The target was the DUF5067 domain-containing protein from Enterococcus faecalis.

Target sequence: MTVPDGVLKITEFQKGTSFDGKPIFYVLFDLTNNTKEAQDVQMLYSSFVSVSQNTGDTTEDLTYGIVNDSPIKDRIDMLNKKVNPGATVQAAYPYEFADETKPVTFTFRDSMFSMGDPIAVEEITIK

Starting nanobody, numbered sequentially rather than by an antibody scheme: QVQLQESGGGLVQAGDSLRLSCAASGRTDSIHEMGWFRQAPGKEREFVAGIRWSSGSTHYADFVKGRFTISRDNVKNTVYLQMNSLKPEDTAVYYCAALSITKDGVVFILTHYWGQGTQVTVSS

In silico complex, binder last:
Amino acid sequence: MTVPDGVLKITEFQKGTSFDGKPIFYVLFDLTNNTKEAQDVQMLYSSFVSVSQNTGDTTEDLTYGIVNDSPIKDRIDMLNKKVNPGATVQAAYPYEFADETKPVTFTFRDSMFSMGDPIAVEEITIK
Amino acid sequence: QVQLQESGGGLVQAGDSLRLSCAASGRTDSIHEMGWFRQAPGKEREFVAGIRWSSGSTHYADFVKGRFTISRDNVKNTVYLQMNSLKPEDTAVYYCAALSITKDGVVFILTHYWGQGTQVTVSS
Repeated sequence: MTVPDGVLKITEFQKGTSFDGKPIFYVLFDLTNNTKEAQDVQMLYSSFVSVSQNTGDTTEDLTYGIVNDSPIKDRIDMLNKKVNPGATVQAAYPYEFADETKPVTFTFRDSMFSMGDPIAVEEITIK
Repeated sequence: QVQLQESGGGLVQAGDSLRLSCAASGRTDSIHEMGWFRQAPGKEREFVAGIRWSSGSTHYADFVKGRFTISRDNVKNTVYLQMNSLKPEDTAVYYCAALSITKDGVVFILTHYWGQGTQVTVSS
């Protein structure tokens, strides 16, 4: 069984607007690949993090937010690249809000120990 | 930062027992999981056992099947691997590992830490 190895550092949150006018937030992060092979940035990030919101009546898993024009486009484009062994890249993951007025739940997972349950769950208000 | 130091490895005969220890130091309040991996010559590193720090829940690789027991001492920030009924196939370098998640304001850092490894050799 291959051991995932790396560092995920979520550094900042920013707000924006999707291509069709919906509210978006960005998760800016640094990602280090300590494995022996190049890793897809989006897949490695998503292996550690999922994001949801409790809207009151429902819990909504948040999905990728499509943006046309963003001041951090280079970071978003990084999601389509691979990070080489030993390297660190700077990226950003855009999410559509389910409810912009409510906190966002970050759920951290890691296959390293194969525990099944999330490692940690953090609630963040994006401002 | 978290630093991990293994101890307790050595040369034993098949059927013997060994107890490995791994002491964590530094920002140990950030540790969410600890566990053991091993790497035999010419093989990839493989999971052996893990323990969730908050709950004490444990998980074992299938090949362990009752022979090894992971435990912890929260006061000493130490995890143990009791290895019983050792076989030559258990010969490997055993690595302690920790998963840390820290929060600094709005910043989250998820980090894997590794010890230097301790050799376990089981002779027939």

All structures and binding effects described here were predicted by computation, not measured.

The first candidate changed E to A at position 33, in CDR1, and computed binding went up. Both side chains lay against target F113, so the contact itself was unchanged. Removing a carboxylate from beside a hydrophobic ring may have lowered the cost of burying that surface. This candidate became the working design.

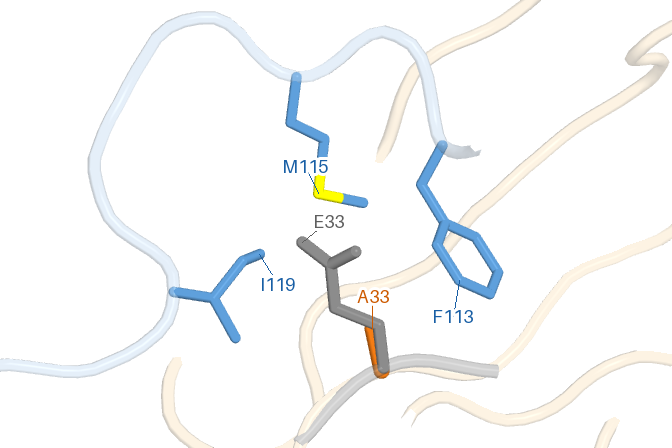
E to A at position 33 near target F113, M115 and I119, with the old side chain gray, the new one orange and target residues blue. In every panel, a dashed line is a polar contact in that particular model; some don't hold up in repeat predictions, and the text doesn't count them.

Two substitutions followed, H to F at position 32 in CDR1 and I to E at position 109 in CDR3, and predicted affinity rose sharply. Binder F32 rested on target I119 as histidine had, but offered a less polar ring. Binder E109 remained against target K9, a plausible partner for a negative charge, although no salt bridge appeared. Binder H112 also gained a backbone hydrogen bond with target G6. The effects of the two substitutions could not be separated, and both were carried forward.

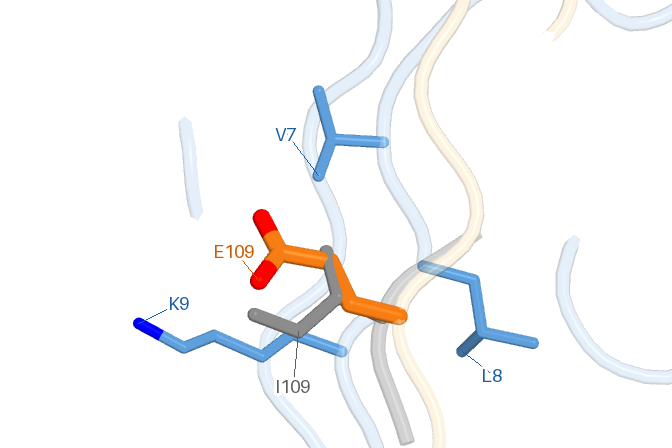
I to E at position 109, with target V7, L8 and K9.

Changing F to W at position 108, in CDR3, made the modelled interaction much weaker. Phenylalanine had contacted target I10, F108 and A120. Tryptophan kept the backbone hydrogen bond with target I10 but packed only against target F108, and neighbouring binder V107 lost its own backbone bond to that isoleucine. The larger ring probably fitted poorly and disturbed the pairing of the chains.

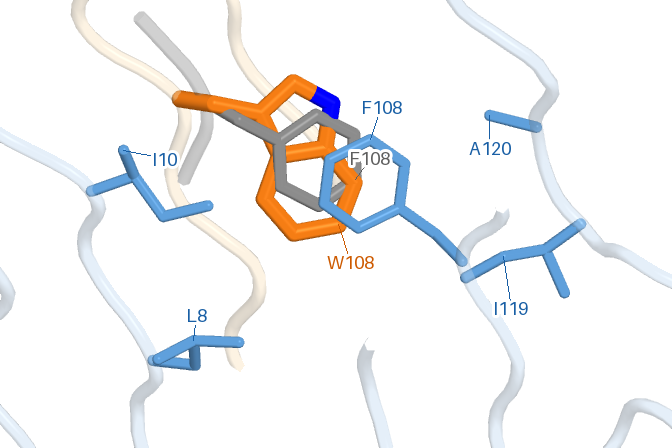
F to W at position 108, with target I10, F108 and A120.

A candidate combining F to A at position 32 with T to P at position 111, in CDR3, scored far below the working design. The original residues had contacted target I119 and V7, respectively, but the new complex could not be modelled reliably. Alanine removes an aromatic surface and proline constrains the backbone, and either or both could have been responsible.

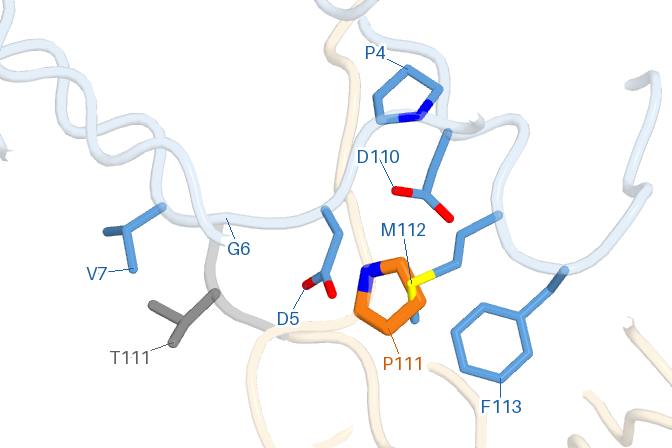
T to P at position 111, overlaid on the earlier design's pose, with target D5, G6 and V7.

With H to S at position 59, in CDR2, predicted affinity rose. Histidine had leaned on target M115, whereas serine formed a hydrogen bond to the backbone of target F113. A small polar group apparently suited the edge of this target loop better than a ring did. The substitution joined the working design.

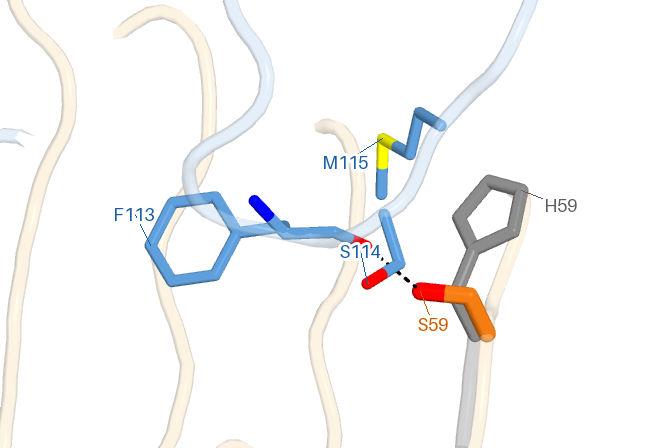
H to S at position 59, with target F113, S114 and M115.

Computed binding went down steeply with G to D at position 35, in CDR1. Glycine had only grazed target F113. Aspartate sat close to the like charge of target D110, and binder A33 and F37 both lost contact with target F113. Added bulk probably crowded the space for that ring, with charge repulsion as a further cost.

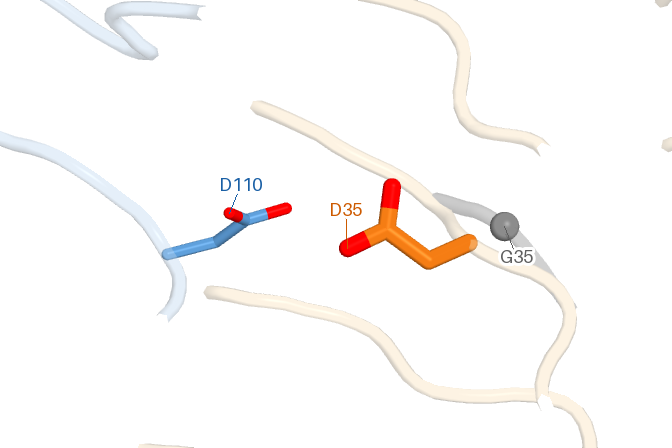
G to D at position 35 near target D110, with the old binder overlaid on the new pose.

The next candidate paired A to E at position 33 with L to R at position 110, in CDR3, and its modelled interaction was far weaker. Binder E33 contacted target F113, as alanine had, and also M115. Binder L110 had lain against target F48, D110 and I119 and formed a backbone hydrogen bond with target L8. Arginine kept only F48 among these, bonding instead to target P4, G6 and S47, which suggested that CDR3 had shifted. Glutamate at position 33 had already been less favourable, so arginine could not be assigned the whole loss.

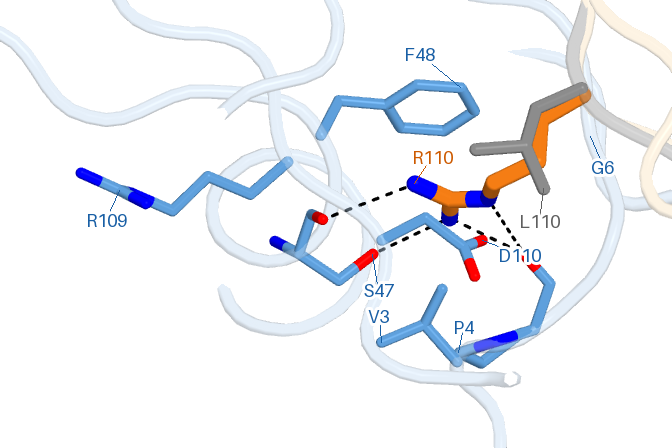
L to R at position 110, with the old binder overlaid on the new pose, near target P4, G6, S47 and F48.

After F to L at position 32, predicted affinity fell markedly. Leucine still touched target I119, but binder I101 no longer did, and binder V107 lost its backbone bond with target I10. Hydrophobicity alone seemed insufficient here, perhaps because a flat ring helped to position CDR3.

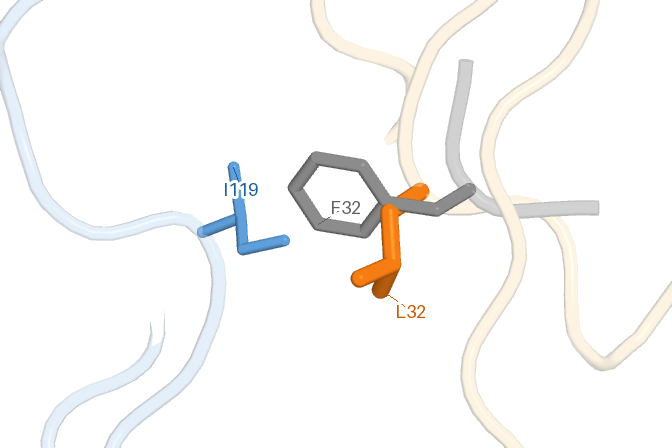
F to L at position 32, with target I119.

The candidate carrying G to Y at position 50, in CDR2, scored far below the working design. Glycine had made only slight contact with target F113 and M115, while tyrosine pressed against target F113 and S114. However, binder S59 lost its hydrogen bond and binder F47 lost contact with target S114. The ring may have displaced a target loop that was already well seated.

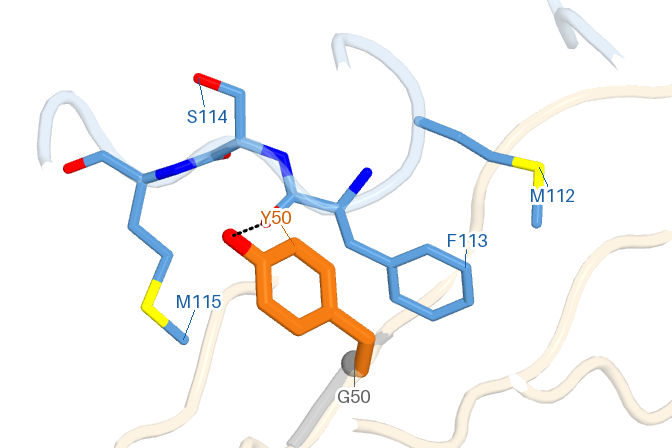
G to Y at position 50, with target F113, S114 and M115.

Substituting T to A at position 111 sent computed binding sharply down. Threonine had packed against target V7, whereas alanine merely brushed target D5, G6 and V7. The branched side chain probably supplied useful surface and favoured the extended backbone needed to lie alongside the target strand.

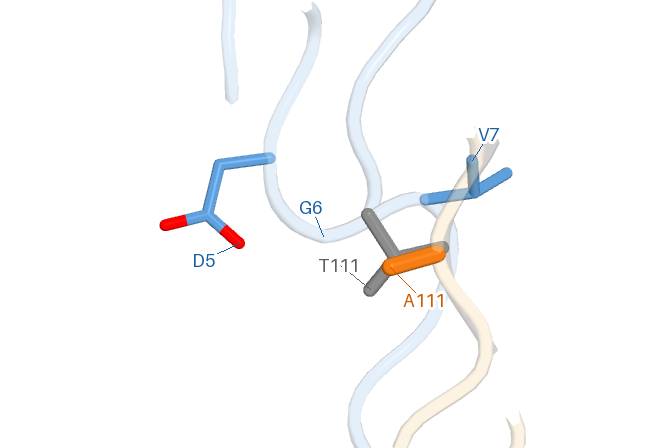
T to A at position 111, with target D5, G6 and V7.

R to K at position 52, in CDR2, together with A to V at position 97, in CDR3, gave a much weaker modelled interaction. Arginine had donated hydrogen bonds to the backbone of target D117 and P118. Lysine still lay against target M115 but exchanged those bonds for a salt bridge with D117. Valine kept alanine's contact with target F113 and lost that with M112. The loss of arginine's broad donor group and crowding by valine were both plausible causes.

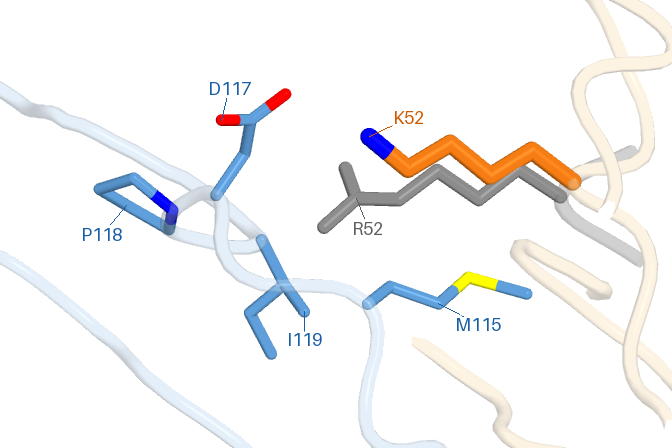
R to K at position 52, with target M115, D117 and P118.

Predicted affinity fell steeply with A to V at position 98, in CDR3. Alanine had lightly touched target M112 and F113, and valine lightly touched only F113. Binder E109 lost contact with target V7, but these small differences did not explain so large an effect.

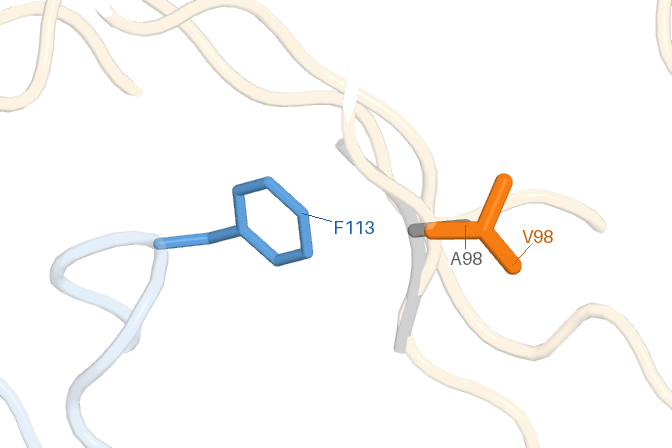
A to V at position 98, with target F113.

Another candidate combined I to P at position 101 with H to F at position 112, both in CDR3, and scored far below the working design. No dependable binding arrangement emerged. Binder I101 had contacted target I119, while binder H112 had nestled among target P4, D5, F48 and M112 and made hydrogen bonds to target G6 and D110. Phenylalanine cannot make histidine's side-chain bonds, and proline may have distorted the loop, but neither was tested alone.

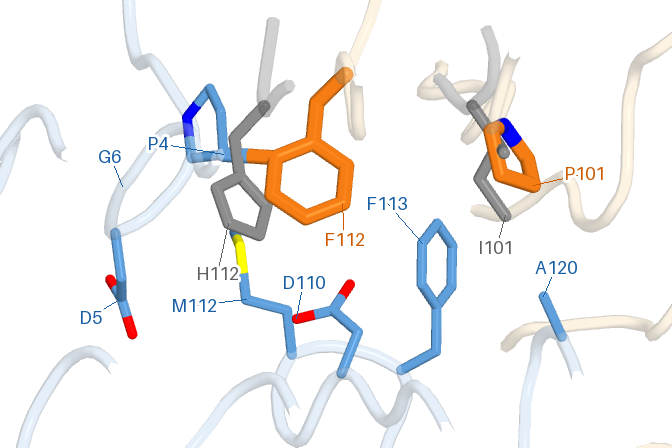
H to F at position 112 and I to P at position 101, with target G6, D110, M112 and A120.

For L to F at position 99 with Y to L at position 113, both in CDR3, computed binding went down substantially. Binder F99 retained leucine's contacts with target D110 and I119 and added target F48, R109 and F113. Binder L113 made no consistent contact, whereas tyrosine had skimmed target M112. Binder I101 also lost target I119. The larger ring at position 99 may have rearranged the packing, although the loss of tyrosine could also have mattered.

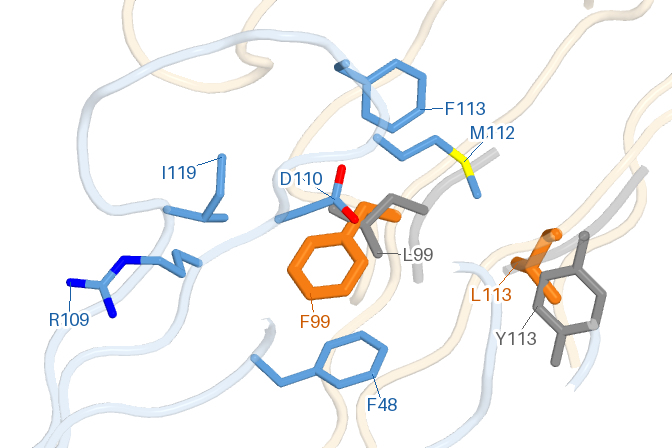
L to F at position 99 and Y to L at position 113, with target F48, M112, F113 and I119.

The modelled interaction became far weaker with L to I at position 110. Isoleucine preserved the backbone bond with target L8 and the contacts with target F48 and I119, but exchanged target D110 for F108. Binder V107 lost its backbone bond with target I10. As with arginine, the paired backbones were disturbed, suggesting that this site depended on leucine's particular shape.

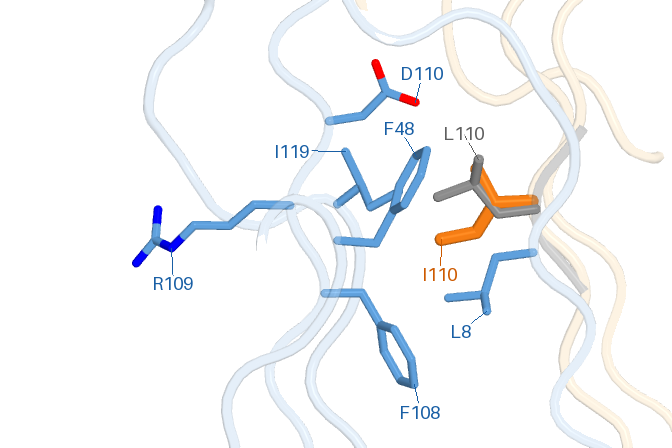
L to I at position 110, with target L8, F48, F108 and I119.

With F to Y at position 32, predicted affinity was essentially unchanged. Tyrosine lay on target I119 as phenylalanine had, while binder R52 traded its hydrogen bonds to the target backbone for a salt bridge with target D117. The result fitted a preference for a six-membered aromatic ring, with no evident benefit from the hydroxyl. The working design kept phenylalanine.

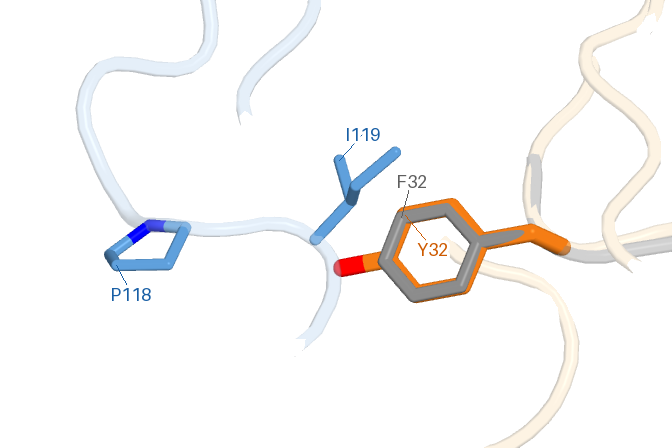
F to Y at position 32, with target P118 and I119.

A candidate with G to A at position 35 scored far below the working design. Alanine made firmer contact with target F113 than glycine had, but binder F37 lost target V3 and F113, and binder S59 bonded to the backbone of target S114 instead of F113. Since both aspartate and a neutral methyl group were unfavourable, limited space was the likeliest shared cause.

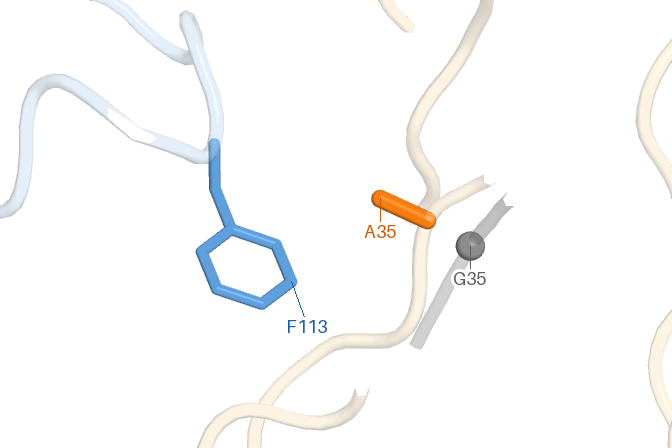
G to A at position 35, with target F113.

The best design overall carried H to F at position 32, E to A at position 33, H to S at position 59 and I to E at position 109. It scored far above the starting nanobody, and its interface was predicted with confidence.

Final sequence: QVQLQESGGGLVQAGDSLRLSCAASGRTDSIFAMGWFRQAPGKEREFVAGIRWSSGSTSYADFVKGRFTISRDNVKNTVYLQMNSLKPEDTAVYYCAALSITKDGVVFELTHYWGQGTQVTVSS

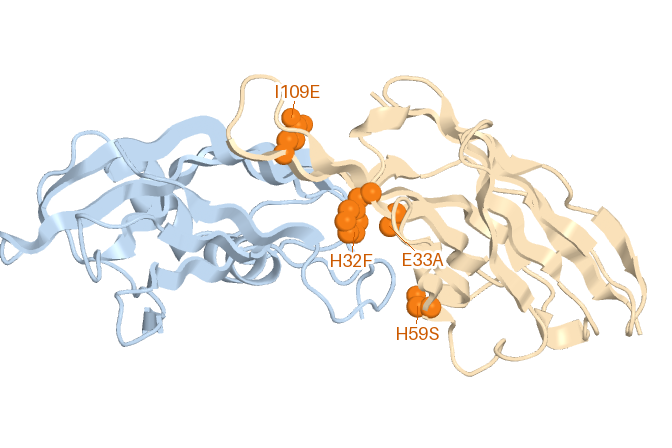
The final complex, with the target pale blue, the binder pale orange and side chains that differ from the start as orange spheres.

The predictions favoured a binder whose CDR3 paired backbone to backbone with target G6, L8 and I10. Along this stretch, binder positions 108, 110 and 111 preferred phenylalanine, leucine and threonine over the alternatives tried. Binder H112 supplied a hydrogen bond to target D110 and E109 lay beside target K9, although neither contribution was isolated. Target I119 was best covered by phenylalanine or tyrosine at binder position 32, alongside binder L99 and I101.

Around target F113, the predictions favoured open space: alanine at binder positions 33 and 98 and glycine at 35 and 50, with binder F37 and F47 providing aromatic walls. Binder S59 and R52 donated hydrogen bonds to the backbone of the same target loop. The changes to avoid were added bulk or negative charge near target F113 and reshaped side chains along the paired CDR3 strand. Proline in CDR3 also warranted caution, though it was tested only in combination.